# Antibody Fv against a Bacillaceae cytosolic protein

The target was a cytosolic protein from Bacillaceae, possibly a single domain of it. Its site comprised two helical stretches, a short loop and the strand beyond that loop.

Target sequence: MNRFKKQCETSDNHKEPELRTRYYKANFQQVFQTVEKILGTDPSVTVVSISSEHGEISAETHDGIPAFLVVTVITLRPYETAVDILLSSEKFYIAGAYPIIKNKVSDLYSKLGESLPAAGSGKYGN

Starting Fv: VH: QVQLQESGPGLVAPSQSLSITCTVSGFSLTSYAVNWVRQPPGKGLEWLGMILKSGNAYYNSALKSRLSISKDNSKSQVFLKMNSLHTDDTARYYCAREYENGMDYWGQGTTVTVSS VL: DIVLTQSPASLSASVGETVTITCRASGNIYNGLAWYQQKQGKSPQLLVYYASKLADGVPSRFSGSGSGTQYSLKINSLQPDDFGSYYCQHGSNIPYTFGGGTKLEIK

Backbone model:
Amino acid sequence: MNRFKKQCETSDNHKEPELRTRYYKANFQQVFQTVEKILGTDPSVTVVSISSEHGEISAETHDGIPAFLVVTVITLRPYETAVDILLSSEKFYIAGAYPIIKNKVSDLYSKLGESLPAAGSGKYGN
Amino acid sequence: QVQLQESGPGLVAPSQSLSITCTVSGFSLTSYAVNWVRQPPGKGLEWLGMILKSGNAYYNSALKSRLSISKDNSKSQVFLKMNSLHTDDTARYYCAREYENGMDYWGQGTTVTVSS
Amino acid sequence: DIVLTQSPASLSASVGETVTITCRASGNIYNGLAWYQQKQGKSPQLLVYYASKLADGVPSRFSGSGSGTQYSLKINSLQPDDFGSYYCQHGSNIPYTFGGGTKLEIK
């Protein structure tokens, strides 16, 4: 484990199960609206850009380690929509940034799972 | 201290539009979302919508064709507009600060009566 | 949209009694439930958020519980100041919805 990594990005093939791409039984609009609501109601988050056409929301997080967040929403089928999360810190931290930014990624997925019906994770990986 | 204060027209004729202003203090509209809720006389609470800190708004499904929520962050004001009023829109209207999927601070509310 | 069904619609109880109010959701709301107290002529006040967390300043005789689609508000040792109306509210997704309310009268 490299605790000094400054970036955590989810993917279908991620070696850590909790960081594999998550899928929801919902259409694009429902999932994108939910991401926007979660970020748009969090006082520790400043939304930088919202692109519904590209399925992306970018933000700055201010709680703990300052970090840059990109959430990507892609619909595969009418009721199967994927969410990927990228969170990166620009600063070096002596204790290592990765455990903190990984926890922030996991926390965001947890909030999504409390708002949307799950359809699996890592579905199109190995 | 967190405070919200609604200001509205009181009496409005049917078919006209309603405009209510929520003035907030003790927090920034760039940091918190705000909800609108109404309560008809003697009845329960009805969620009307919310405006996110980004400025995007979401609405009650049954009312969204008639509702508009906007804000001015520099004036610490949130605006509710409702078109095509009828007597069923008579209610006390509240604004409330979003907190953890609920509403932790509420204004005192302003009564709007829709009558000829 | 999630429909919240509160029961009972009204109840009367004596000072010192314990009462329980229930809220049933039409679908899973993942503990995204809040409880409010509204005294006559006043604005609602948040009692409980996230199903079981007490809002600041709320006495510990109030407690929330539940999961999935069924939730409860319990008021131990009723005080005269507890009469009024109680509402549950869902906020796990949009739109938010309220239950129909429960009127609590103190004998």
């Amino acid at each position: 484990m490299n605790r000094f990594k400054k970036q955590c990005e989810t993917s279908d093939n991620h070696k850590e199960p909790e960081l594999r791409t998550r899928y929801y039984k919902a259409n694009f609009q429902q999932v994108f609206q939910t991401v926007e609501k979660i970020l748009g109601t969090d006082p520790s988050v400043t939304v930088v850009s919202i692109s519904s056409e590209h399925g992306e929301i970018s933000a700055e997080t201010h709680d703990g380690i300052p970090a840059f967040l990109v959430v990507t929403v892609i619909t595969l089928r009418p009721y199967e929509t994927a969410v990927d999360i990228l969170l990166s810190s620009e600063k070096f931290y002596i204790a290592g940034a990765y455990p903190i930014i990984k926890n922030k990624v996991s926390d965001l997925y947890s909030k999504l799972g409390e708002s949307l019906p799950a359809a699996g994770s890592g579905k199109y990986g190995n | 201290q967190v405070q919200l204060q609604e200001s509205g027209p009181g009496l409005v004729a049917p078919s006209q539009s309603l405009s209510i202003t929520c003035t907030v203090s003790g927090f920034s509209l760039t940091s918190y979302a705000v909800n609108w809720v109404r309560q008809p006389p003697g009845k329960g609470l009805e969620w009307l919508g919310m405006i996110l800190k980004s400025g995007n708004a979401y609405y009650n499904s049954a009312l969204k064709s008639r509702l508009s929520i906007s804000k001015d962050n520099s004036k610490s004001q949130v605006f509710l507009k409702m078109n095509s009023l009828h007597t069923d829109d008579t209610a006390r209207y509240y604004c409330a600060r979003e907190y953890e999927n609920g509403m932790d601070y509420w204004g005192q509310g302003t009564t709007v009566t829709v009558s000829s | 949209d999630i429909v919240l069904t509160q029961s009972p619609a009204s109840l009367s109880a004596s000072v010192g009694e314990t009462v329980t109010i229930t809220c049933r959701a039409s679908g899973n709301i993942y503990n995204g439930l809040a409880w409010y107290q509204q005294k006559q002529g006043k604005s609602p006040q948040l009692l409980v958020y996230y199903a079981s967390k007490l809002a600041d300043g709320v006495p510990s005789r109030f407690s929330g519980s539940g999961s999935g689609t069924q939730y409860s508000l319990k008021i131990n040792s009723l005080q005269p100041d507890d009469f009024g109306s109680y509402y549950c509210q869902h906020g796990s997704n949009i739109p938010y919805t309220f239950g129909g309310g429960t009127k609590l009268e103190i004998k």

All structures and binding outcomes described here were computed, not measured. Residues are numbered sequentially along each chain, without an antibody numbering scheme, and binder residues are marked heavy or light.

In the starting model, the binder gathered around the target helix running from Gln33 to Thr41. Heavy Asn56 and Tyr58 hydrogen-bonded to target Glu36, while heavy Asn101, light Tyr96 and the backbone of light Gly91 did so to target Lys37. On one flank, the heavy chain reached the target loop at Asp42 and Pro43. On the other, the light chain met target Glu114 and Ser115. Each candidate was built on the best design so far and compared with it.

## The central helix and adjoining loop

The first candidate, threonine in place of heavy Leu52, was a predicted setback and was dropped. This CDR-H2 leucine had lain across target Glu36, Lys37 and Gly40, whereas threonine reached only Gly40. Heavy Met50 picked up contacts with target Lys37 and Thr41, but these apparently did not replace the nonpolar cover that leucine gave the helix.

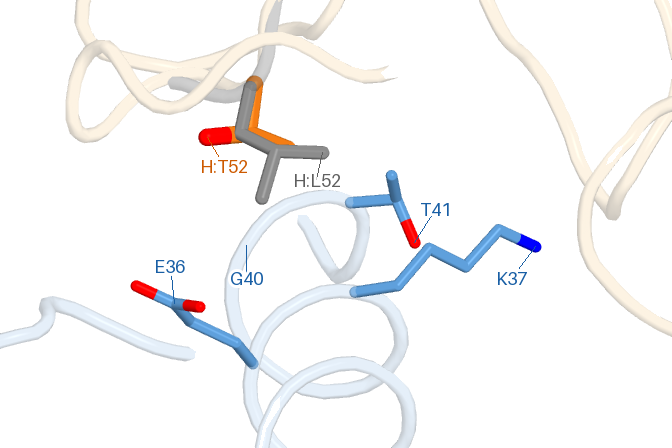
Threonine (orange) in place of heavy Leu52 (gray), with target Glu36, Lys37, Gly40 and Thr41 in blue. Each close-up shows one of several predicted models, with close polar atoms joined by dashes; a bond that most other predictions lack is treated as absent in the text.

With asparagine in place of heavy Ser31, the complex was predicted to form about as readily. Both side chains only grazed target Asp42 and Pro43 from CDR-H1, so exchanging one small polar group for another probably altered little. Serine stayed.

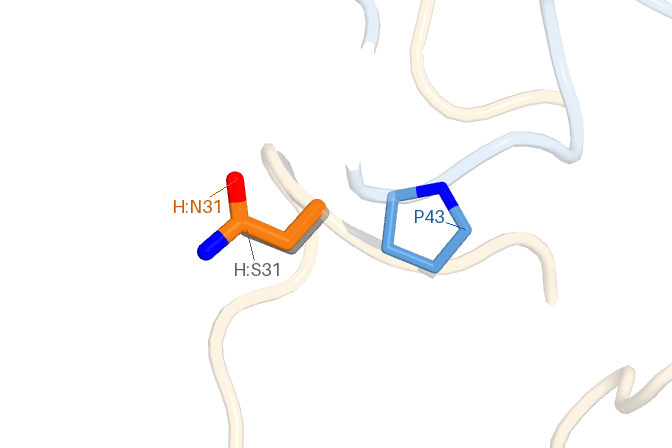
Asparagine in place of heavy Ser31, with target Pro43.

Phenylalanine in place of light Ile94 seemed to do little to predicted binding and was not kept. The ring rested against target Gln33 and Lys37, as the CDR-L3 isoleucine had. Either hydrophobic side chain could evidently cover the carbon stems of these polar residues.

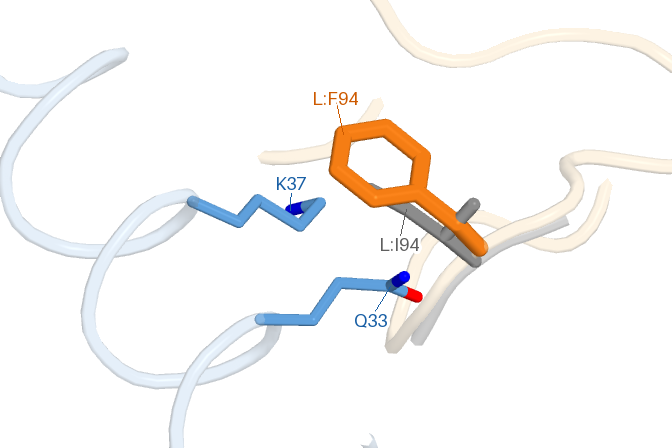
Phenylalanine in place of light Ile94, with target Gln33 and Lys37.

Against the best design so far, isoleucine in place of heavy Tyr32 was predicted to give a poorer binder. The CDR-H1 tyrosine had leaned on target Pro43, and isoleucine found no lasting contact. Aromatic faces pair well with proline rings, which may explain the loss. Tyrosine was retained.

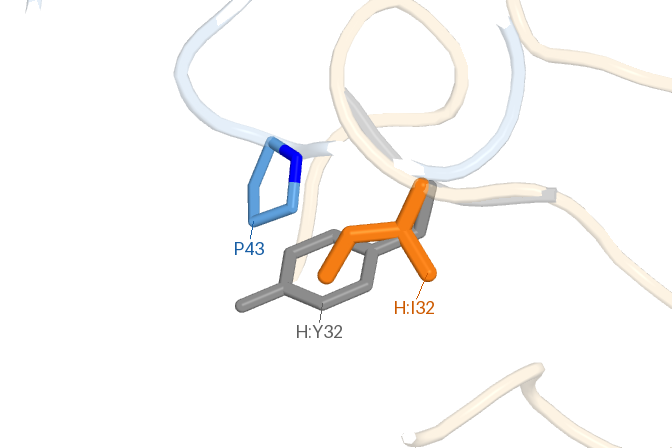
Isoleucine in place of heavy Tyr32, with target Pro43.

The next candidate combined tryptophan in place of heavy Tyr32, lysine in place of heavy Asn56, arginine in place of heavy Tyr58 and glutamate in place of light Gly91. The computed effect was strongly unfavorable for binding, and all four were discarded. The original residues had engaged target Pro43, Glu36, Gln33 and Lys37, but the variant could not be placed reliably.

The new charges might have looked complementary to target Glu36 and Lys37. However, long charged side chains need room and well-placed partners, and glycine often sits where there is little space. Crowding or disrupted hydrogen bonds were plausible causes, though no single change could be blamed.

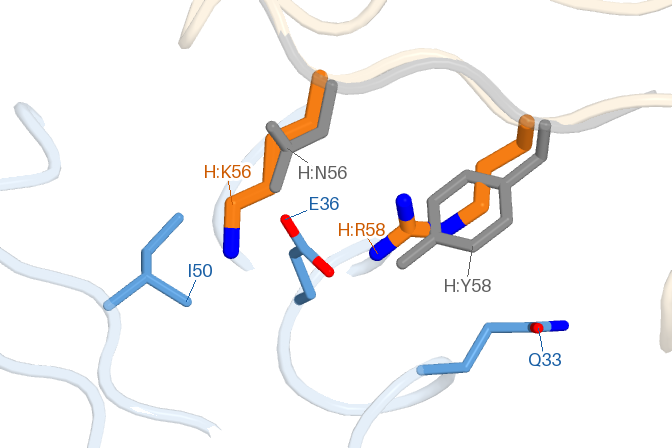
Arginine in place of heavy Tyr58 and lysine in place of heavy Asn56, laid onto the earlier design's pose, with target Gln33, Glu36 and Ile50.

Proline in place of light Ile94 sharply reduced modelled engagement of the target and was rejected. Isoleucine had covered target Gln33 and Lys37, whereas the variant had no dependable bound arrangement. Proline offers less reach and restricts the backbone, so it may have both uncovered this patch and distorted CDR-L3.

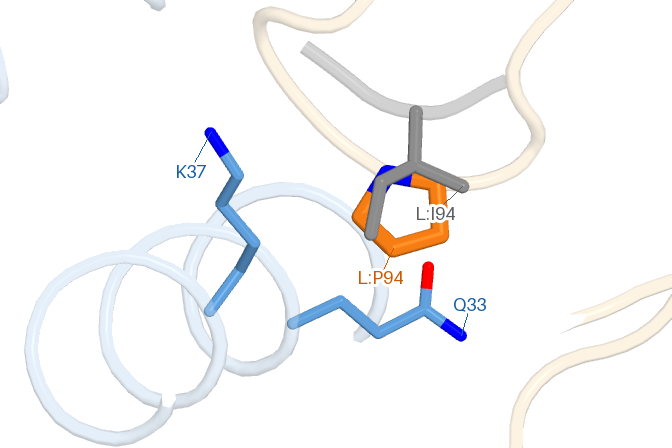
Proline in place of light Ile94, with target Gln33 and Lys37.

Threonine in place of light Ile94 was a large predicted setback, so isoleucine remained. The model was too uncertain to show what became of the contacts with target Gln33 and Lys37. Threonine branches like isoleucine but is smaller and polar. Together with the phenylalanine and proline results, this suggested a need for substantial hydrophobic bulk.

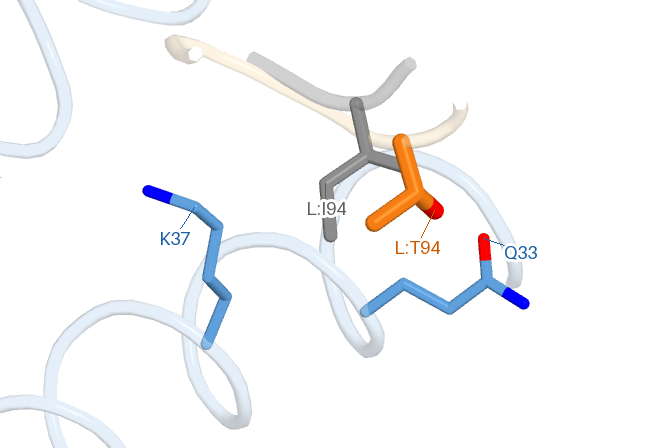
Threonine in place of light Ile94, with target Gln33 and Lys37.

## The flanks and target Thr41

With asparagine in place of light Tyr50, the complex was expected to form about as readily, and the change was not adopted. The CDR-L2 tyrosine had hydrogen-bonded to target Glu114, while the shorter asparagine made no persistent contact. That bond probably contributed little, perhaps because water could satisfy the glutamate equally well.

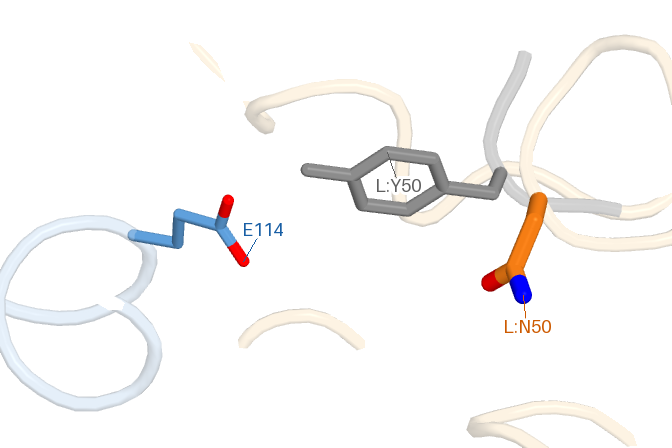
Asparagine in place of light Tyr50, with target Glu114.

Aspartate in place of heavy Ser31 seemed neither to help nor to hurt predicted binding. Serine had brushed target Asp42 and Pro43, and aspartate brushed only Pro43. The added negative charge was presumably too peripheral to matter, and serine again stayed.

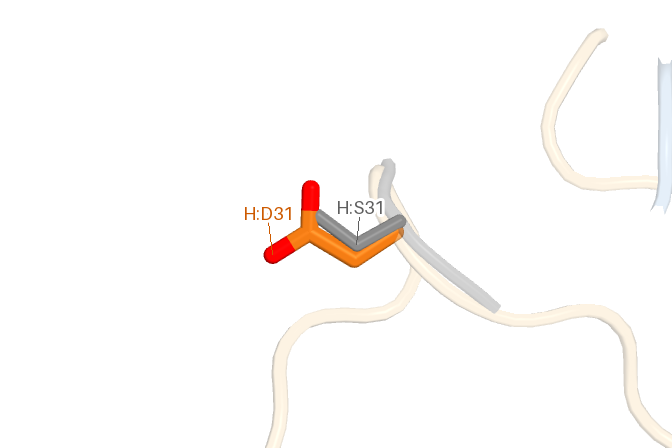
Aspartate in place of heavy Ser31, with no target residue near enough to be drawn.

Leucine in place of heavy Glu98 was predicted to make a far poorer binder than the best design so far and was set aside. The CDR-H3 glutamate had sat against target Thr41, and no trustworthy placement emerged with leucine. That contact alone did not explain so large a loss. The carboxylate may have supported the loop's shape or its polar surroundings.

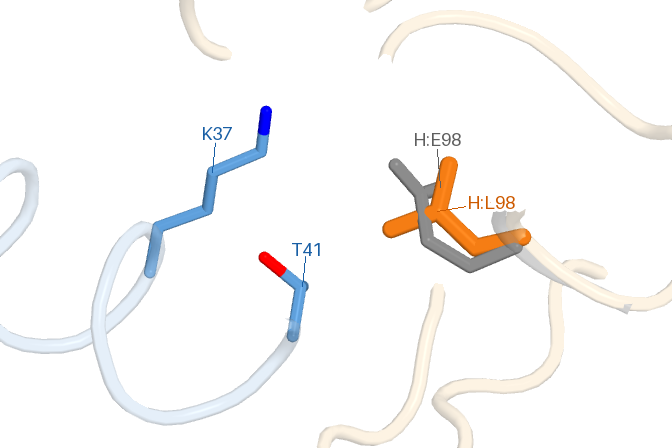
Leucine in place of heavy Glu98, laid onto the earlier design's pose, with target Lys37 and Thr41.

Alanine in place of light Tyr50 had a roughly neutral computed effect and was not carried forward. The hydrogen bond to target Glu114 disappeared, leaving alanine without a stable contact, while light Tyr30 settled against target Ser115. As with asparagine, the ring at light position 50 appeared dispensable.

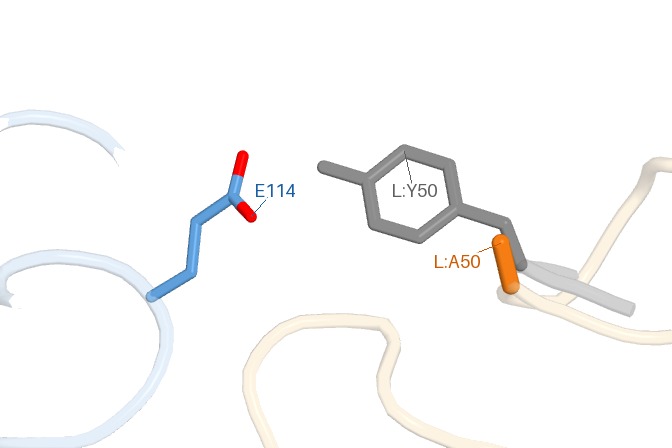
Alanine in place of light Tyr50, with target Glu114.

## CDR-H2 and the other loops around the helix

Methionine in place of heavy Tyr58 improved modelled engagement, and this candidate became the best design so far. Tyrosine had touched target Gln33 and Glu36 and hydrogen-bonded to the latter. Methionine gave up the bond, stayed against both residues and also reached target Lys37. Nearby, heavy Lys53 gained contact with target Asp42. A flexible nonpolar chain probably followed the helix surface better than the rigid ring did.

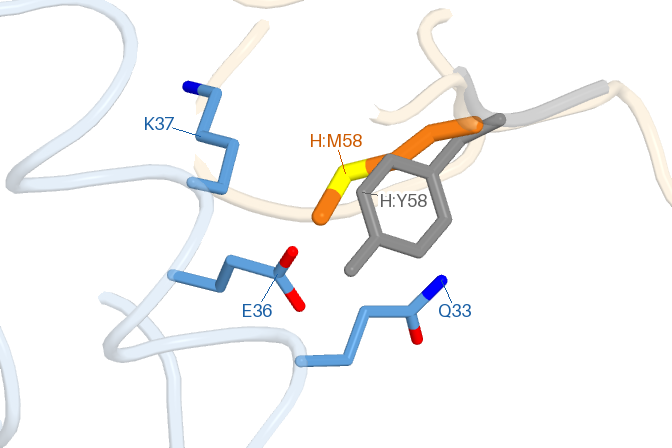
Methionine in place of heavy Tyr58, with target Gln33, Glu36 and Lys37.

Alanine in place of heavy Lys53 was a predicted improvement and was carried forward with heavy Met58. Lysine had lain against target Gly40 and Asp42 and hydrogen-bonded to the backbone of target Asp42 and Val45. Alanine kept only the bond between its own backbone and that of target Gly40, while heavy Ser54 newly met target Val47. The cost of immobilizing lysine and stripping away its water may have outweighed its contacts, or the smaller residue may have let the loop settle nearer the strand.

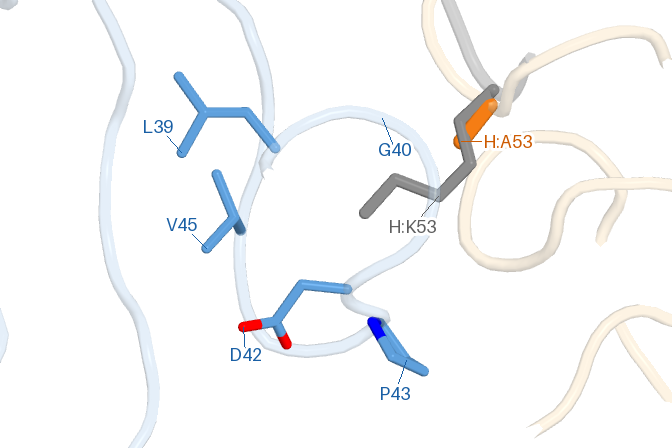
Alanine in place of heavy Lys53, with target Leu39, Gly40, Asp42, Pro43 and Val45.

With glycine in place of light Tyr96, the complex was predicted to form far less readily, so tyrosine was kept. This CDR-L3 residue had both pressed against target Lys37 and hydrogen-bonded to it, and the glycine variant yielded no reliable complex. Tyrosine can shelter a lysine's carbon chain while its hydroxyl meets the charged tip. Glycine offers neither function and may also have loosened the loop.

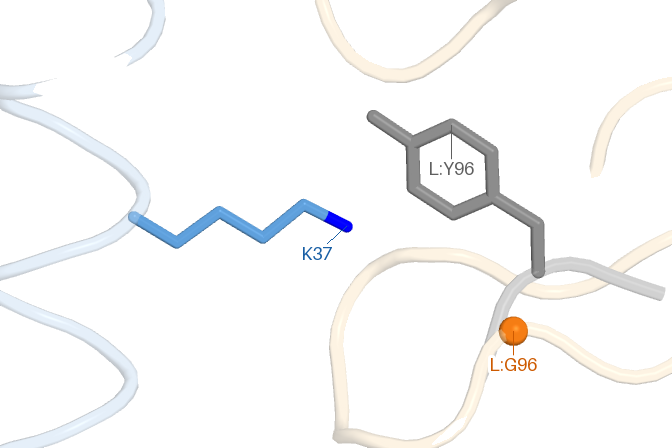
Glycine in place of light Tyr96, with target Lys37.

Another candidate carried phenylalanine in place of heavy Ser31, asparagine in place of heavy Ala53, threonine in place of heavy Asn56 and phenylalanine in place of light Tyr30. Together, the changes seemed to help predicted binding, and all were kept. Heavy Phe31 rested on target Pro43, which serine had only skimmed. Heavy Asn53 preserved the backbone bond to target Gly40, nestled against that residue and added hydrogen bonds to the backbone of target Gly40 and Asp42.

Heavy Thr56 maintained the bond to target Glu36, and light Phe30 lay against target Glu114 as tyrosine had. The ring beside the proline and the uncharged amide beside the backbone were plausible sources of the gain, but none of these changes was tested alone.

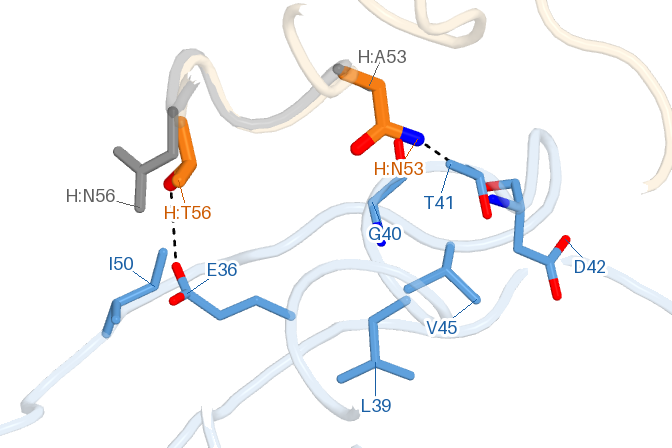
Asparagine in place of heavy Ala53 and threonine in place of heavy Asn56, with target residues including Glu36, Gly40, Asp42 and Val45.

## The interface as a whole

That candidate was the best overall. Its predicted binding was far better than that of the starting Fv, and its interface was modelled with confidence.

Final Fv: VH: QVQLQESGPGLVAPSQSLSITCTVSGFSLTFYAVNWVRQPPGKGLEWLGMILNSGTAMYNSALKSRLSISKDNSKSQVFLKMNSLHTDDTARYYCAREYENGMDYWGQGTTVTVSS VL: DIVLTQSPASLSASVGETVTITCRASGNIFNGLAWYQQKQGKSPQLLVYYASKLADGVPSRFSGSGSGTQYSLKINSLQPDDFGSYYCQHGSNIPYTFGGGTKLEIK

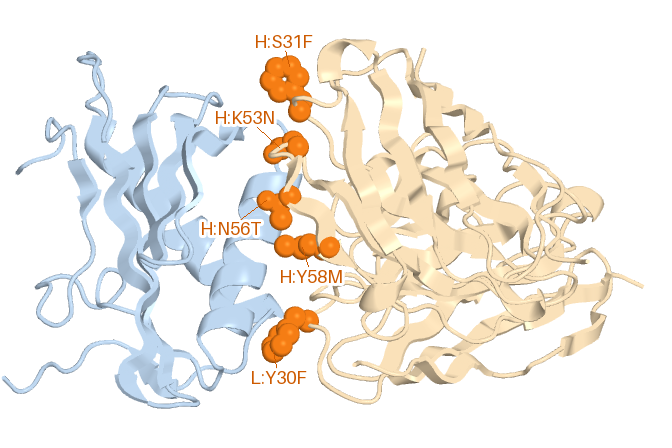
The whole final complex, with the target pale blue, the binder pale orange and side chains that differ from the start as orange spheres.

The predictions favored nonpolar cover over target Gln33, Glu36 and Lys37, with hydrogen-bond partners retained for the lysine. This meant leucine at heavy 52, methionine at heavy 58, isoleucine or phenylalanine at light 94, and tyrosine at light 96. They also favored keeping glutamate at heavy 98 and the tyrosine ring at heavy 32, beside target Pro43.

At heavy 53, alanine was preferred to lysine, with the backbone bond to target Gly40 intact. Asparagine there was favored as part of a set with heavy Phe31, heavy Thr56 and light Phe30. Light 50 tolerated smaller residues, and small polar replacements at heavy 31 made little difference.

The predictions argued against threonine at heavy 52, proline or threonine at light 94, leucine at heavy 98, and losing the ring at heavy 32 or light 96. They also disfavored the combination that added several charges around the helix along with tryptophan at heavy 32.